# One Small Helical Binder, One Groove: A Walk Through the Substitutions

## The starting design and how it sat

The target was a DUF4145 domain-containing protein from Pseudomonas.

Target sequence: MEMDDLHPAASEFLSKHSSLFDKHFPPDLDDESMVLKAHLLLEAALRDFTSNLVAHPQHLDGARFRFTQVLSLAKALCPHDFGALNDLVWTCAKHLNDLRNTMAHELEPDPSKIAKQQKVIVDVVNARRRANNTAPTDLRGALAYLFGSTHALFETVLSRMEAKPSE

The binder was a 68-residue helical minibinder.

Starting binder sequence: MYSLMFRGFPLEEEELERWAERVERGEITEEEMIELARRRAEELPPEERELYEVAFKVFLQEWRKRRR

The binder's long fourth helix did most of the work. L51 sat against target F82, L85 and T156, and E50 paired its negative charge with target R160. Further along, K57 and V58 met target L6, V58 also touched L14, and Q61 hydrogen-bonded to S11. Helix 3 offered I34 to target M3. At the other end of the site, the backbone of R7 and G8 hydrogen-bonded to the target, while F9 rested on A152.

Every structure and every verdict on binding here was computed; nothing was measured in a laboratory.

## F9→M, L51→Y, R64→N

This variant combined F9→M, L51→Y and R64→N. Its target engagement was predicted to be greatly reduced relative to the baseline. F9 had touched A152 and L51 had filled a greasy patch of F82, L85 and T156, whereas R64 had no steady contact. The model could not place the variant reliably, so its new contacts are unknown. Tyrosine's added polar group may have suited that patch poorly, but the three substitutions were not separated.

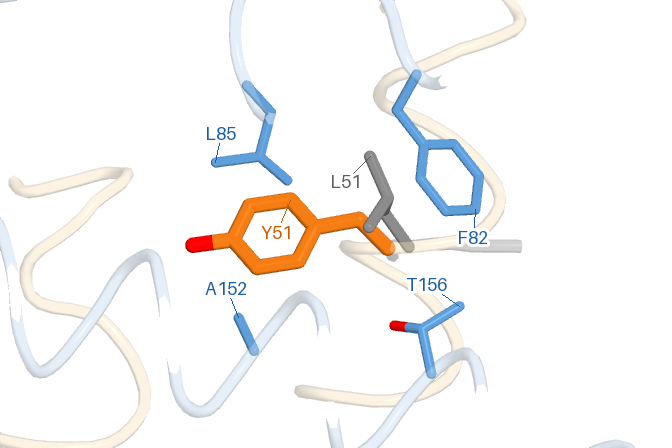
Close-up of L51→Y, with the old side chain in gray, the new one in orange and target residues F82, L85, A152 and T156 in blue. Dashes in these pictures mark polar contacts in a single prediction; the discussion ignores those that don't recur across predictions.

## L4→Y, F9→H, E53→D

Next came L4→Y, F9→H and E53→D, on the same baseline. The trio was predicted to weaken affinity for the target. Y4 actually gained contacts, with target S18, F21 and H151, including hydrogen bonds to S18's backbone and to H151. H9, however, made only faint contact and lost A152, D53 added little, and Q61 lost its bond to S11 as the whole pose moved. The new tyrosine contacts perhaps did not repay that rearrangement.

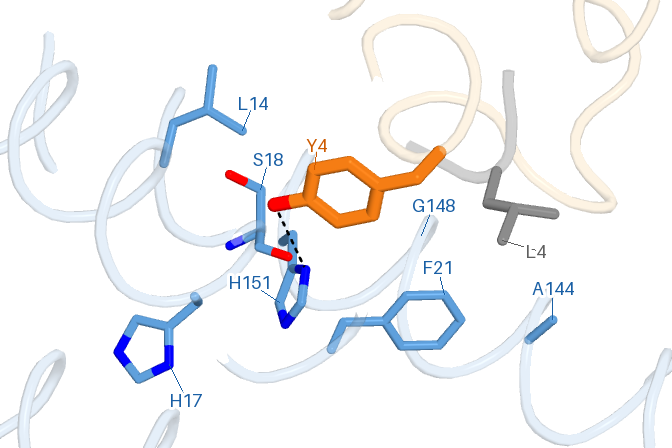
Close-up of L4→Y beside target residues S18, F21 and H151.

## L4→V, E50→F, K57→N

Here the substitutions were L4→V, E50→F and K57→N. Set against the baseline, the variant's predicted binding was far inferior. E50 had bridged to target R160, and K57 had lain on L6; position 4 had been idle. No trustworthy placement emerged for the new side chains. One plausible cost is charge: phenylalanine cannot pair with R160 as glutamate did.

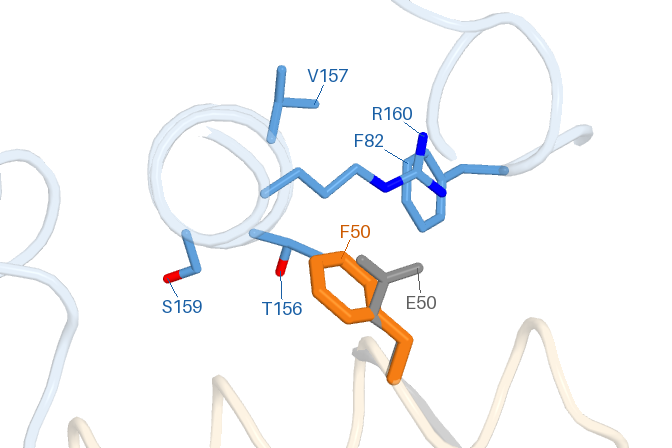
Close-up of E50→F, laid onto the earlier design's pose, with target residues F82, T156 and R160.

## M5→E, I34→K, E53→A

This variant carried M5→E, I34→K and E53→A. On this prediction, the three together would make binding stronger. E5 formed a salt bridge with target R129, where M5 had done nothing steady. K34 kept I34's contact with M3 and added a salt bridge to D4. A53 settled against M1 and M3, which E53 had not touched. Matching opposite charges, and placing a small nonpolar residue beside methionines, probably helped. All three were carried forward into the new baseline.

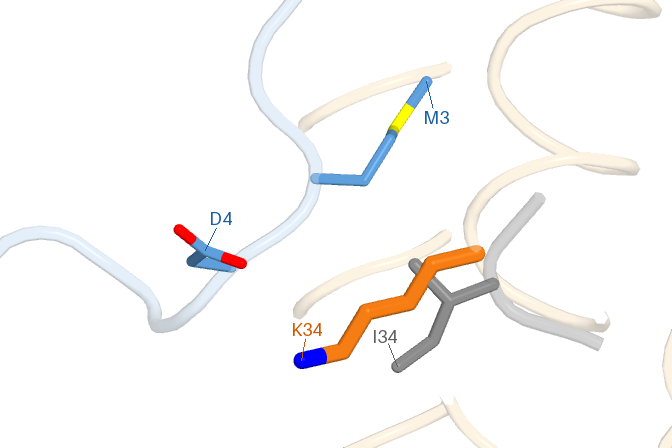
Close-up of I34→K with target residues M3 and D4.

## Y2→F, F6→N, K57→T

To that baseline were added Y2→F, F6→N and K57→T. The predicted change in binding was a decrease. F2 exchanged target L14 for F21 and F147, keeping H151. N6 held its place by A144 and Y145 but lost one backbone hydrogen bond. K57 had bridged to E2 and reached M3 and D4 as well; T57 kept only D5 and L6. Losing a positive charge in this acidic stretch is a likely contributor.

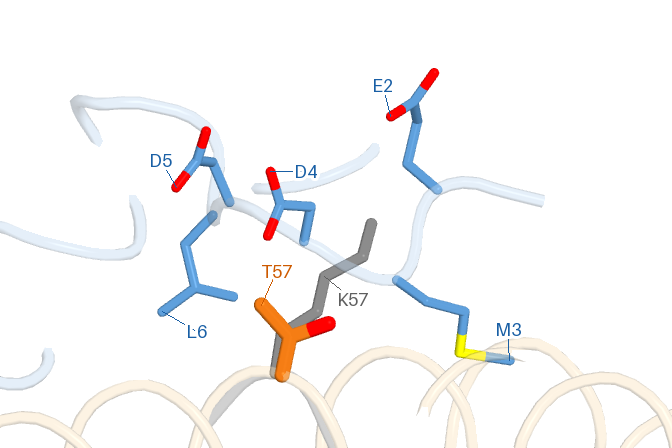
Close-up of K57→T with target residues E2, M3, D4, D5 and L6.

## P10→Q, E50→Y, L51→I, Y52→W

The set was P10→Q, E50→Y, L51→I and Y52→W. Judged against the baseline, its effect on binding was predicted to be neutral, so the baseline stood. The pose shifted: I51 moved from F82, L85 and T156 to Y145, G148 and S149, while Y50 lost the R160 salt bridge but touched M1 and L85. W52 stayed on M3, and Q10 lost N132. Gains and losses may simply have offset one another.

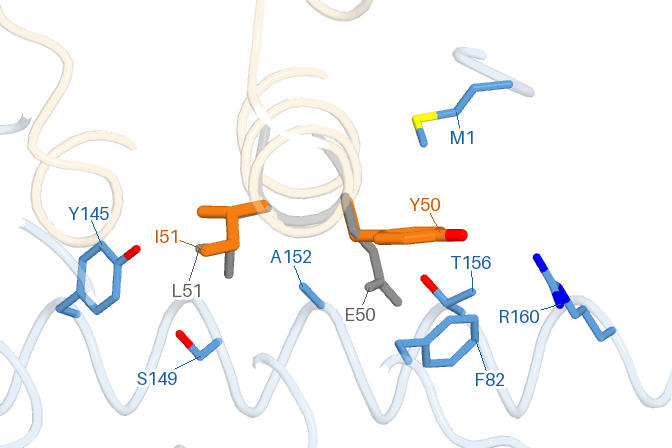
Close-up of E50→Y and L51→I, with the old binder laid onto the new pose, near target residues F82, Y145, S149 and T156.

## A41→P, E47→L, L51→I, Y52→L

This time A41→P, E47→L, L51→I and Y52→L went in together. Target engagement was predicted to be sharply reduced relative to the baseline. L51 and Y52 had held F82, L85, T156 and M3, while A41 and E47 had made only light contact. The variant's pose was too uncertain to read. Since proline tends to disrupt helices, A41→P within helix 3 is a reasonable suspect, though not an isolated one.

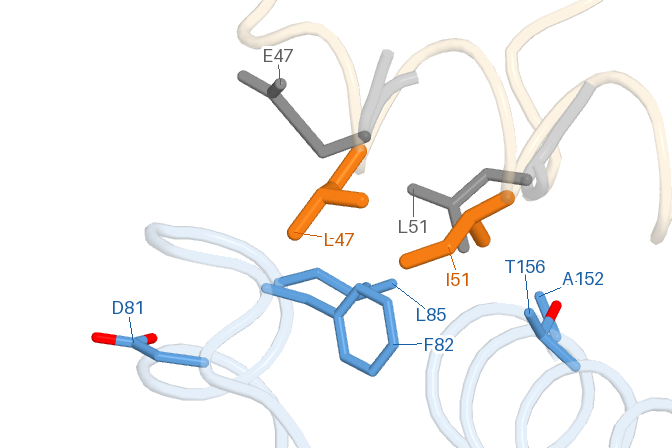
Close-up of L51→I and E47→L with target residues D81, F82, L85 and T156.

## L4→P, G8→I, L11→K

The substitutions were L4→P, G8→I and L11→K. Together they were predicted to improve affinity for the target. Positions 4 and 11 made no steady contact before or after. G8 had offered only backbone hydrogen bonds, to R128 and S149; I8 instead laid a side chain on Y145, S149 and A152. That added nonpolar surface probably mattered, although F6 lost its backbone bond to S149. P4, I8 and K11 joined the baseline.

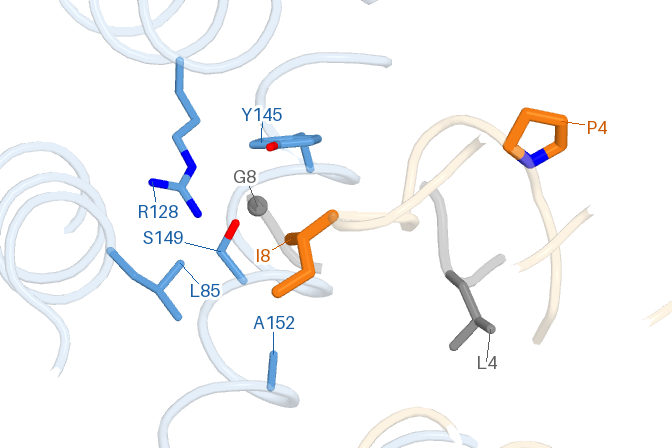
Close-up of G8→I and L4→P with target residues R128, Y145, S149 and A152.

## E5→M, I8→G, K11→L, K34→I

E5→M, I8→G, K11→L and K34→I returned four positions to their starting residues. Set against the baseline, this variant was predicted to bind far less well. E5 had touched G141 and shared a backbone hydrogen bond with Y145; I8 had covered Y145, S149 and A152; K34 had rested on M3. No dependable pose was found. Removing isoleucine's nonpolar side chain probably hurt, but four changes share the result.

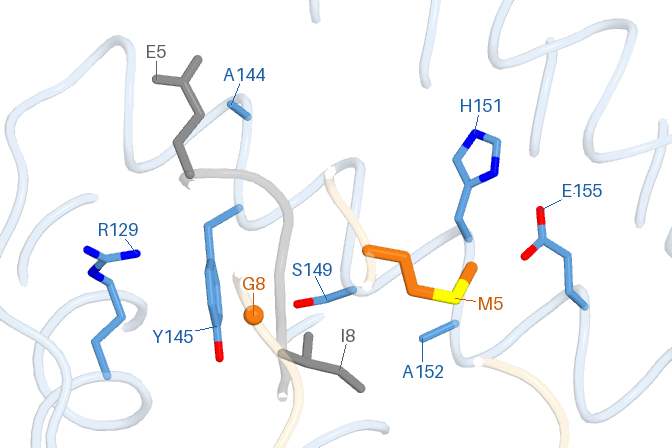
Close-up of E5→M and I8→G, laid onto the earlier design's pose, with target residues Y145, S149 and A152.

## F6→L, A41→L, E50→W

F6→L, A41→L and E50→W followed. On this prediction, they would make binding much weaker. L6 touched more residues than F6 had, adding S18, A144 and F147, and L41 rested more firmly on M1 and M3. W50 kept F82 and T156 but gave up the salt bridge to R160, while K34 and A37 came away from M3. The lost charge pair may have contributed, though E50→Y had earlier lost it without net change.

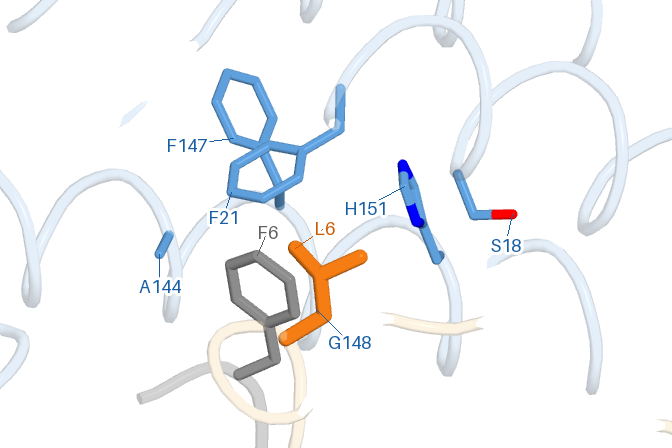
Close-up of F6→L with target residues S18, F21, A144, F147 and G148.

## F6→Y, K57→R, V58→I, L60→F

The variant held F6→Y, K57→R, V58→I and L60→F. The predicted binding change was a large decrease. Y6 gained F147 and H151, the latter with a hydrogen bond. R57 kept its bond to E2's backbone but left M3, D4 and D5 for a salt bridge with E155. I58 swapped L6 for A152, and F60 did little. With so many new contacts, the list does not explain the size of the drop.

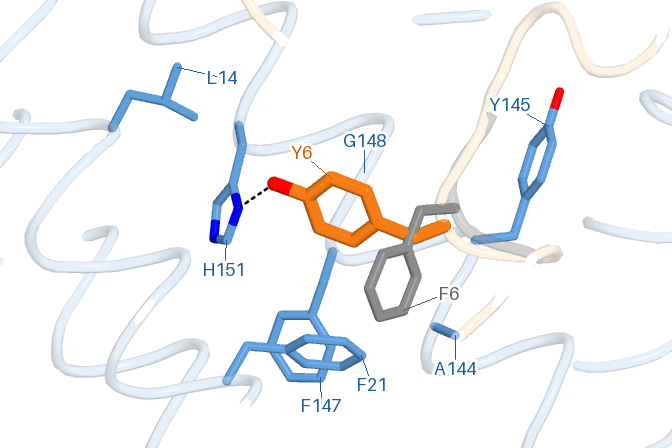
Close-up of F6→Y with target residues F21, F147, G148 and H151.

## E5→A, I8→Y, K34→V, L51→W

Now E5→A, I8→Y, K34→V and L51→W were tried. Their combined effect on binding, judged against the baseline, was predicted to be a large reduction. I8 and L51 had been lying on nonpolar parts of the site, around A152 and around F82 and L85. The model gave no reliable view of their replacements. Both aromatic rings are much bulkier, so crowding is a possible cause.

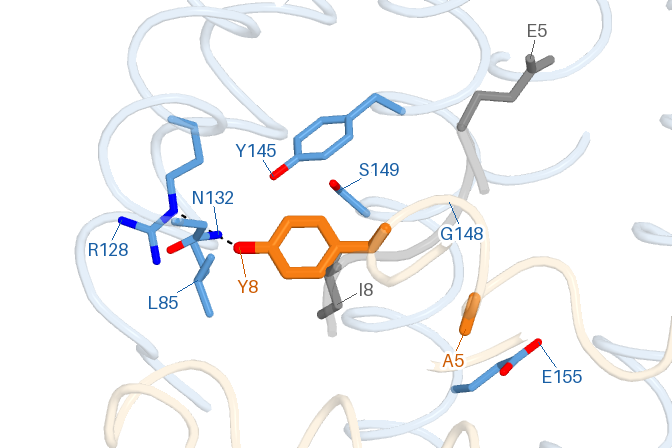
Close-up of I8→Y and E5→A with target residues L85, R128, Y145 and S149.

## E5→G, Y52→M, K57→R

This variant combined E5→G, Y52→M and K57→R. Target engagement was predicted to be much reduced relative to the baseline. Y52 had covered M3, and K57 had bonded to E2's backbone while touching M3, D4, D5 and L6. The new arrangement could not be modelled with confidence. Arginine preserves the positive charge, so charge alone cannot account for the result; glycine's flexibility in helix 1 may have played a part.

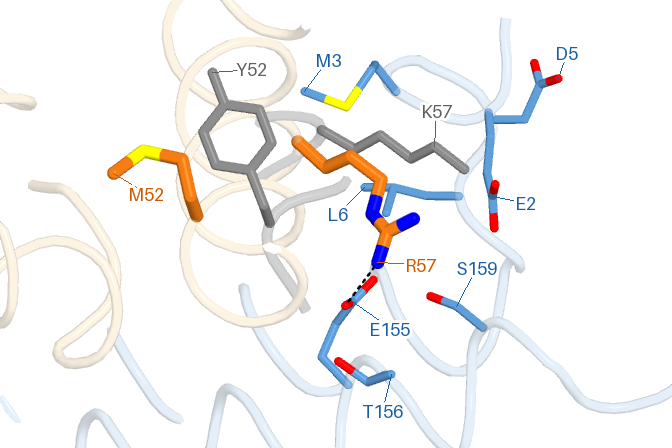
Close-up of K57→R and Y52→M with target residues E2, M3, D5 and L6.

## M1→L, R49→N, F56→H, L60→F

M1→L, R49→N, F56→H and L60→F came next. They were predicted to weaken affinity for the target severely. L1 lost F21, N49 lost M1 and H56 lost M3, while position 60 stayed idle. K34, A37 and Y52 also came off M3. Replacing phenylalanine with the more polar histidine probably suited methionine less well.

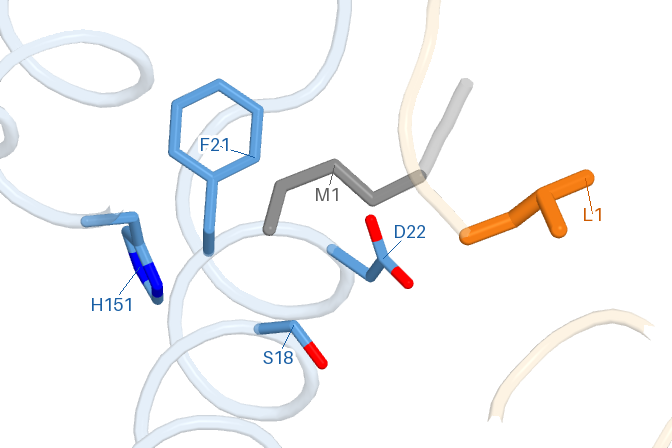
Close-up of M1→L with target residues S18, F21 and H151.

## I8→S, P10→H, R38→E, E62→M

Here I8→S, P10→H, R38→E and E62→M were combined. Against the baseline, the variant's predicted binding was far inferior. I8 had covered Y145, S149 and A152, R38 had touched M3, E62 had touched L14, and P10 had only grazed T134. Their replacements had no trustworthy pose. Serine is smaller and more polar than isoleucine, a likely handicap there.

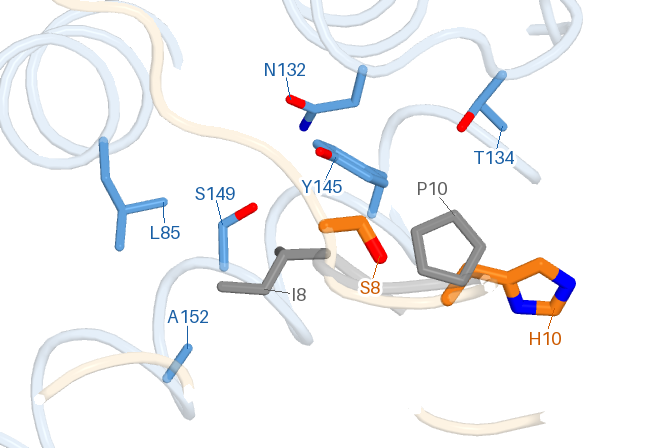
Close-up of I8→S and P10→H, laid onto the earlier design's pose, with target residues T134, Y145, S149 and A152.

## K34→H, L51→Y, A53→W

K34→H, L51→Y and A53→W were made together. On this prediction, they would make binding far weaker. K34 had lain on M3, L51 on F82, L85 and T156, and A53 on M1 and M3. No firm placement was found for the variant. Tryptophan is far larger than alanine, so it may not have fitted beside those methionines.

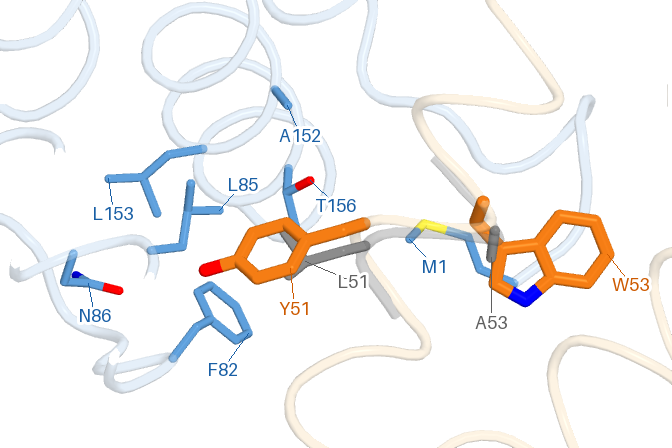
Close-up of L51→Y and A53→W with target residues M1, F82, L85 and T156.

## M1→L, R7→E, E13→H, Q61→E

The four substitutions were M1→L, R7→E, E13→H and Q61→E. The predicted binding change was an increase. E7 settled on A144 and Y145, where R7 had made only slight contact. E61 kept the hydrogen bond to S11 and added L14. L1 lost F21, but Y2 and P4 picked it up; H13 stayed clear of the target. F6, I8 and E50 each lost a contact, so the gain cannot be pinned on one change. All four entered the baseline.

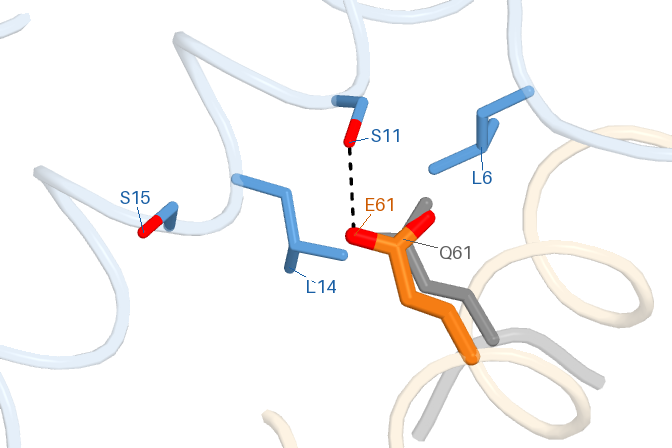
Close-up of Q61→E with target residues S11 and L14.

## E47→M, L51→K, L60→V, E61→T

This variant had E47→M, L51→K, L60→V and E61→T. Judged against the baseline, its effect on binding was predicted to be a large reduction. E47 had touched F82, L51 had covered F82, L85 and A152, and E61 had held S11 and L14. The new pose could not be trusted. Lysine would bring a charge to L51's largely nonpolar patch, a probable penalty.

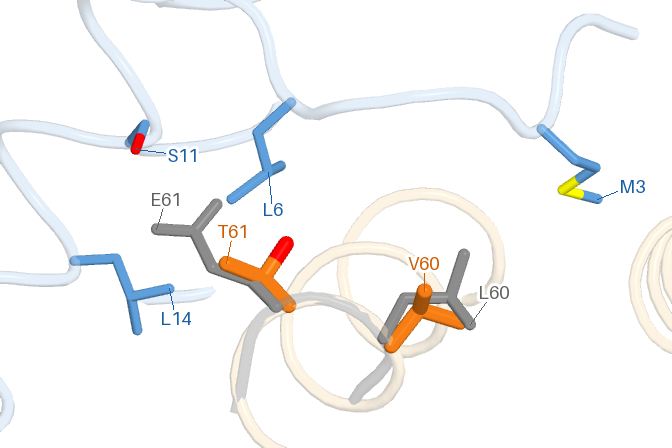
Close-up of E61→T and L60→V, laid onto the earlier design's pose, with target residues M3, S11 and L14.

## P4→L, I8→Y, A53→E, E62→R

P4→L, I8→Y, A53→E and E62→R were introduced together. Target engagement was predicted to be greatly reduced relative to the baseline. L4 kept F21 and F147 and added H151. Y8 and R62 gained hydrogen bonds, to R128 and S18, but Y8 left Y145 and S149. E53 lost M1 and M3, and K34 and A37 left M3 too. A charged glutamate is a poor match for methionines, which may explain part of the drop.

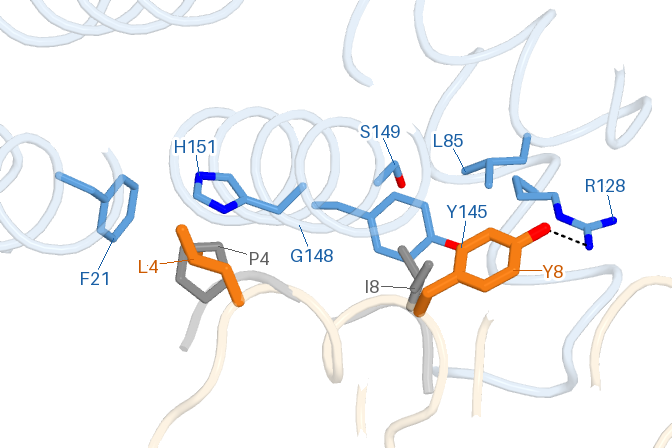
Close-up of I8→Y and P4→L with target residues F21, R128, Y145, S149 and H151.

## The best design

The best design was the variant that brought in L1, E7, H13 and E61, on top of E5, K34, A53, P4, I8 and K11. It was predicted to bind far better than the starting design, with a confidently modelled interface.

Final binder sequence: LYSPEFEIFPKEHEELERWAERVERGEITEEEMKELARRRAEELPPEERELYAVAFKVFLEEWRKRRR

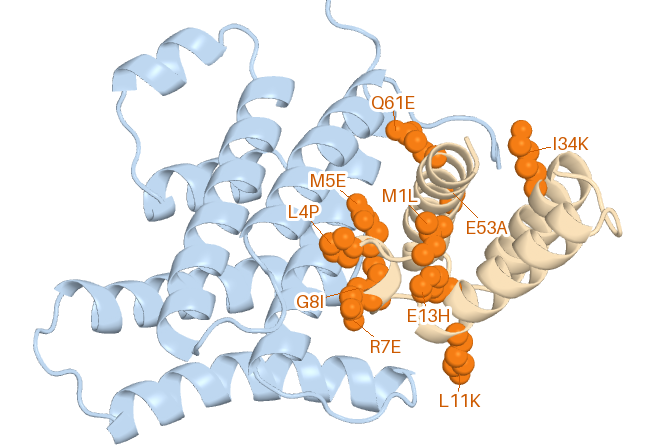
The whole final complex, with the target in pale blue, the binder in pale orange and the side chains that differ from the start as orange spheres.

## What this target wants from a binder

The predictions favored a nonpolar residue at binder position 51, against target F82, L85 and A152. Leucine was never bettered there: isoleucine was neutral in one combination and sat in a much weaker one in another, while tyrosine, tryptophan and lysine appeared only in variants that fell far behind. At position 8, isoleucine against Y145 and S149 was favored over glycine, serine and tyrosine, always in mixed company.

The target's first residues, M1 to L6, combine methionines with acidic groups. They seemed to want a small nonpolar residue at position 53, where alanine did well and tryptophan and glutamate did not, and lysine at positions 34 and 57. Arginine at 57 kept the charge, yet both variants carrying it fell far behind. Y52 and F56 add cover for M3.

Negative charge is worth keeping at position 50, near R160, though tyrosine once broke even there, and glutamate at 61 suits S11 and L14. Glutamate was also favored at position 5, although its contacts changed between designs.

What to avoid, on these predictions, is polarity or excess bulk in the nonpolar patches, and loss of positive charge beside the acidic ones. New contacts alone are no guarantee: several variants gained them and still fell behind. Because substitutions always came in groups, each of these lessons is a lead to test singly, not a settled rule.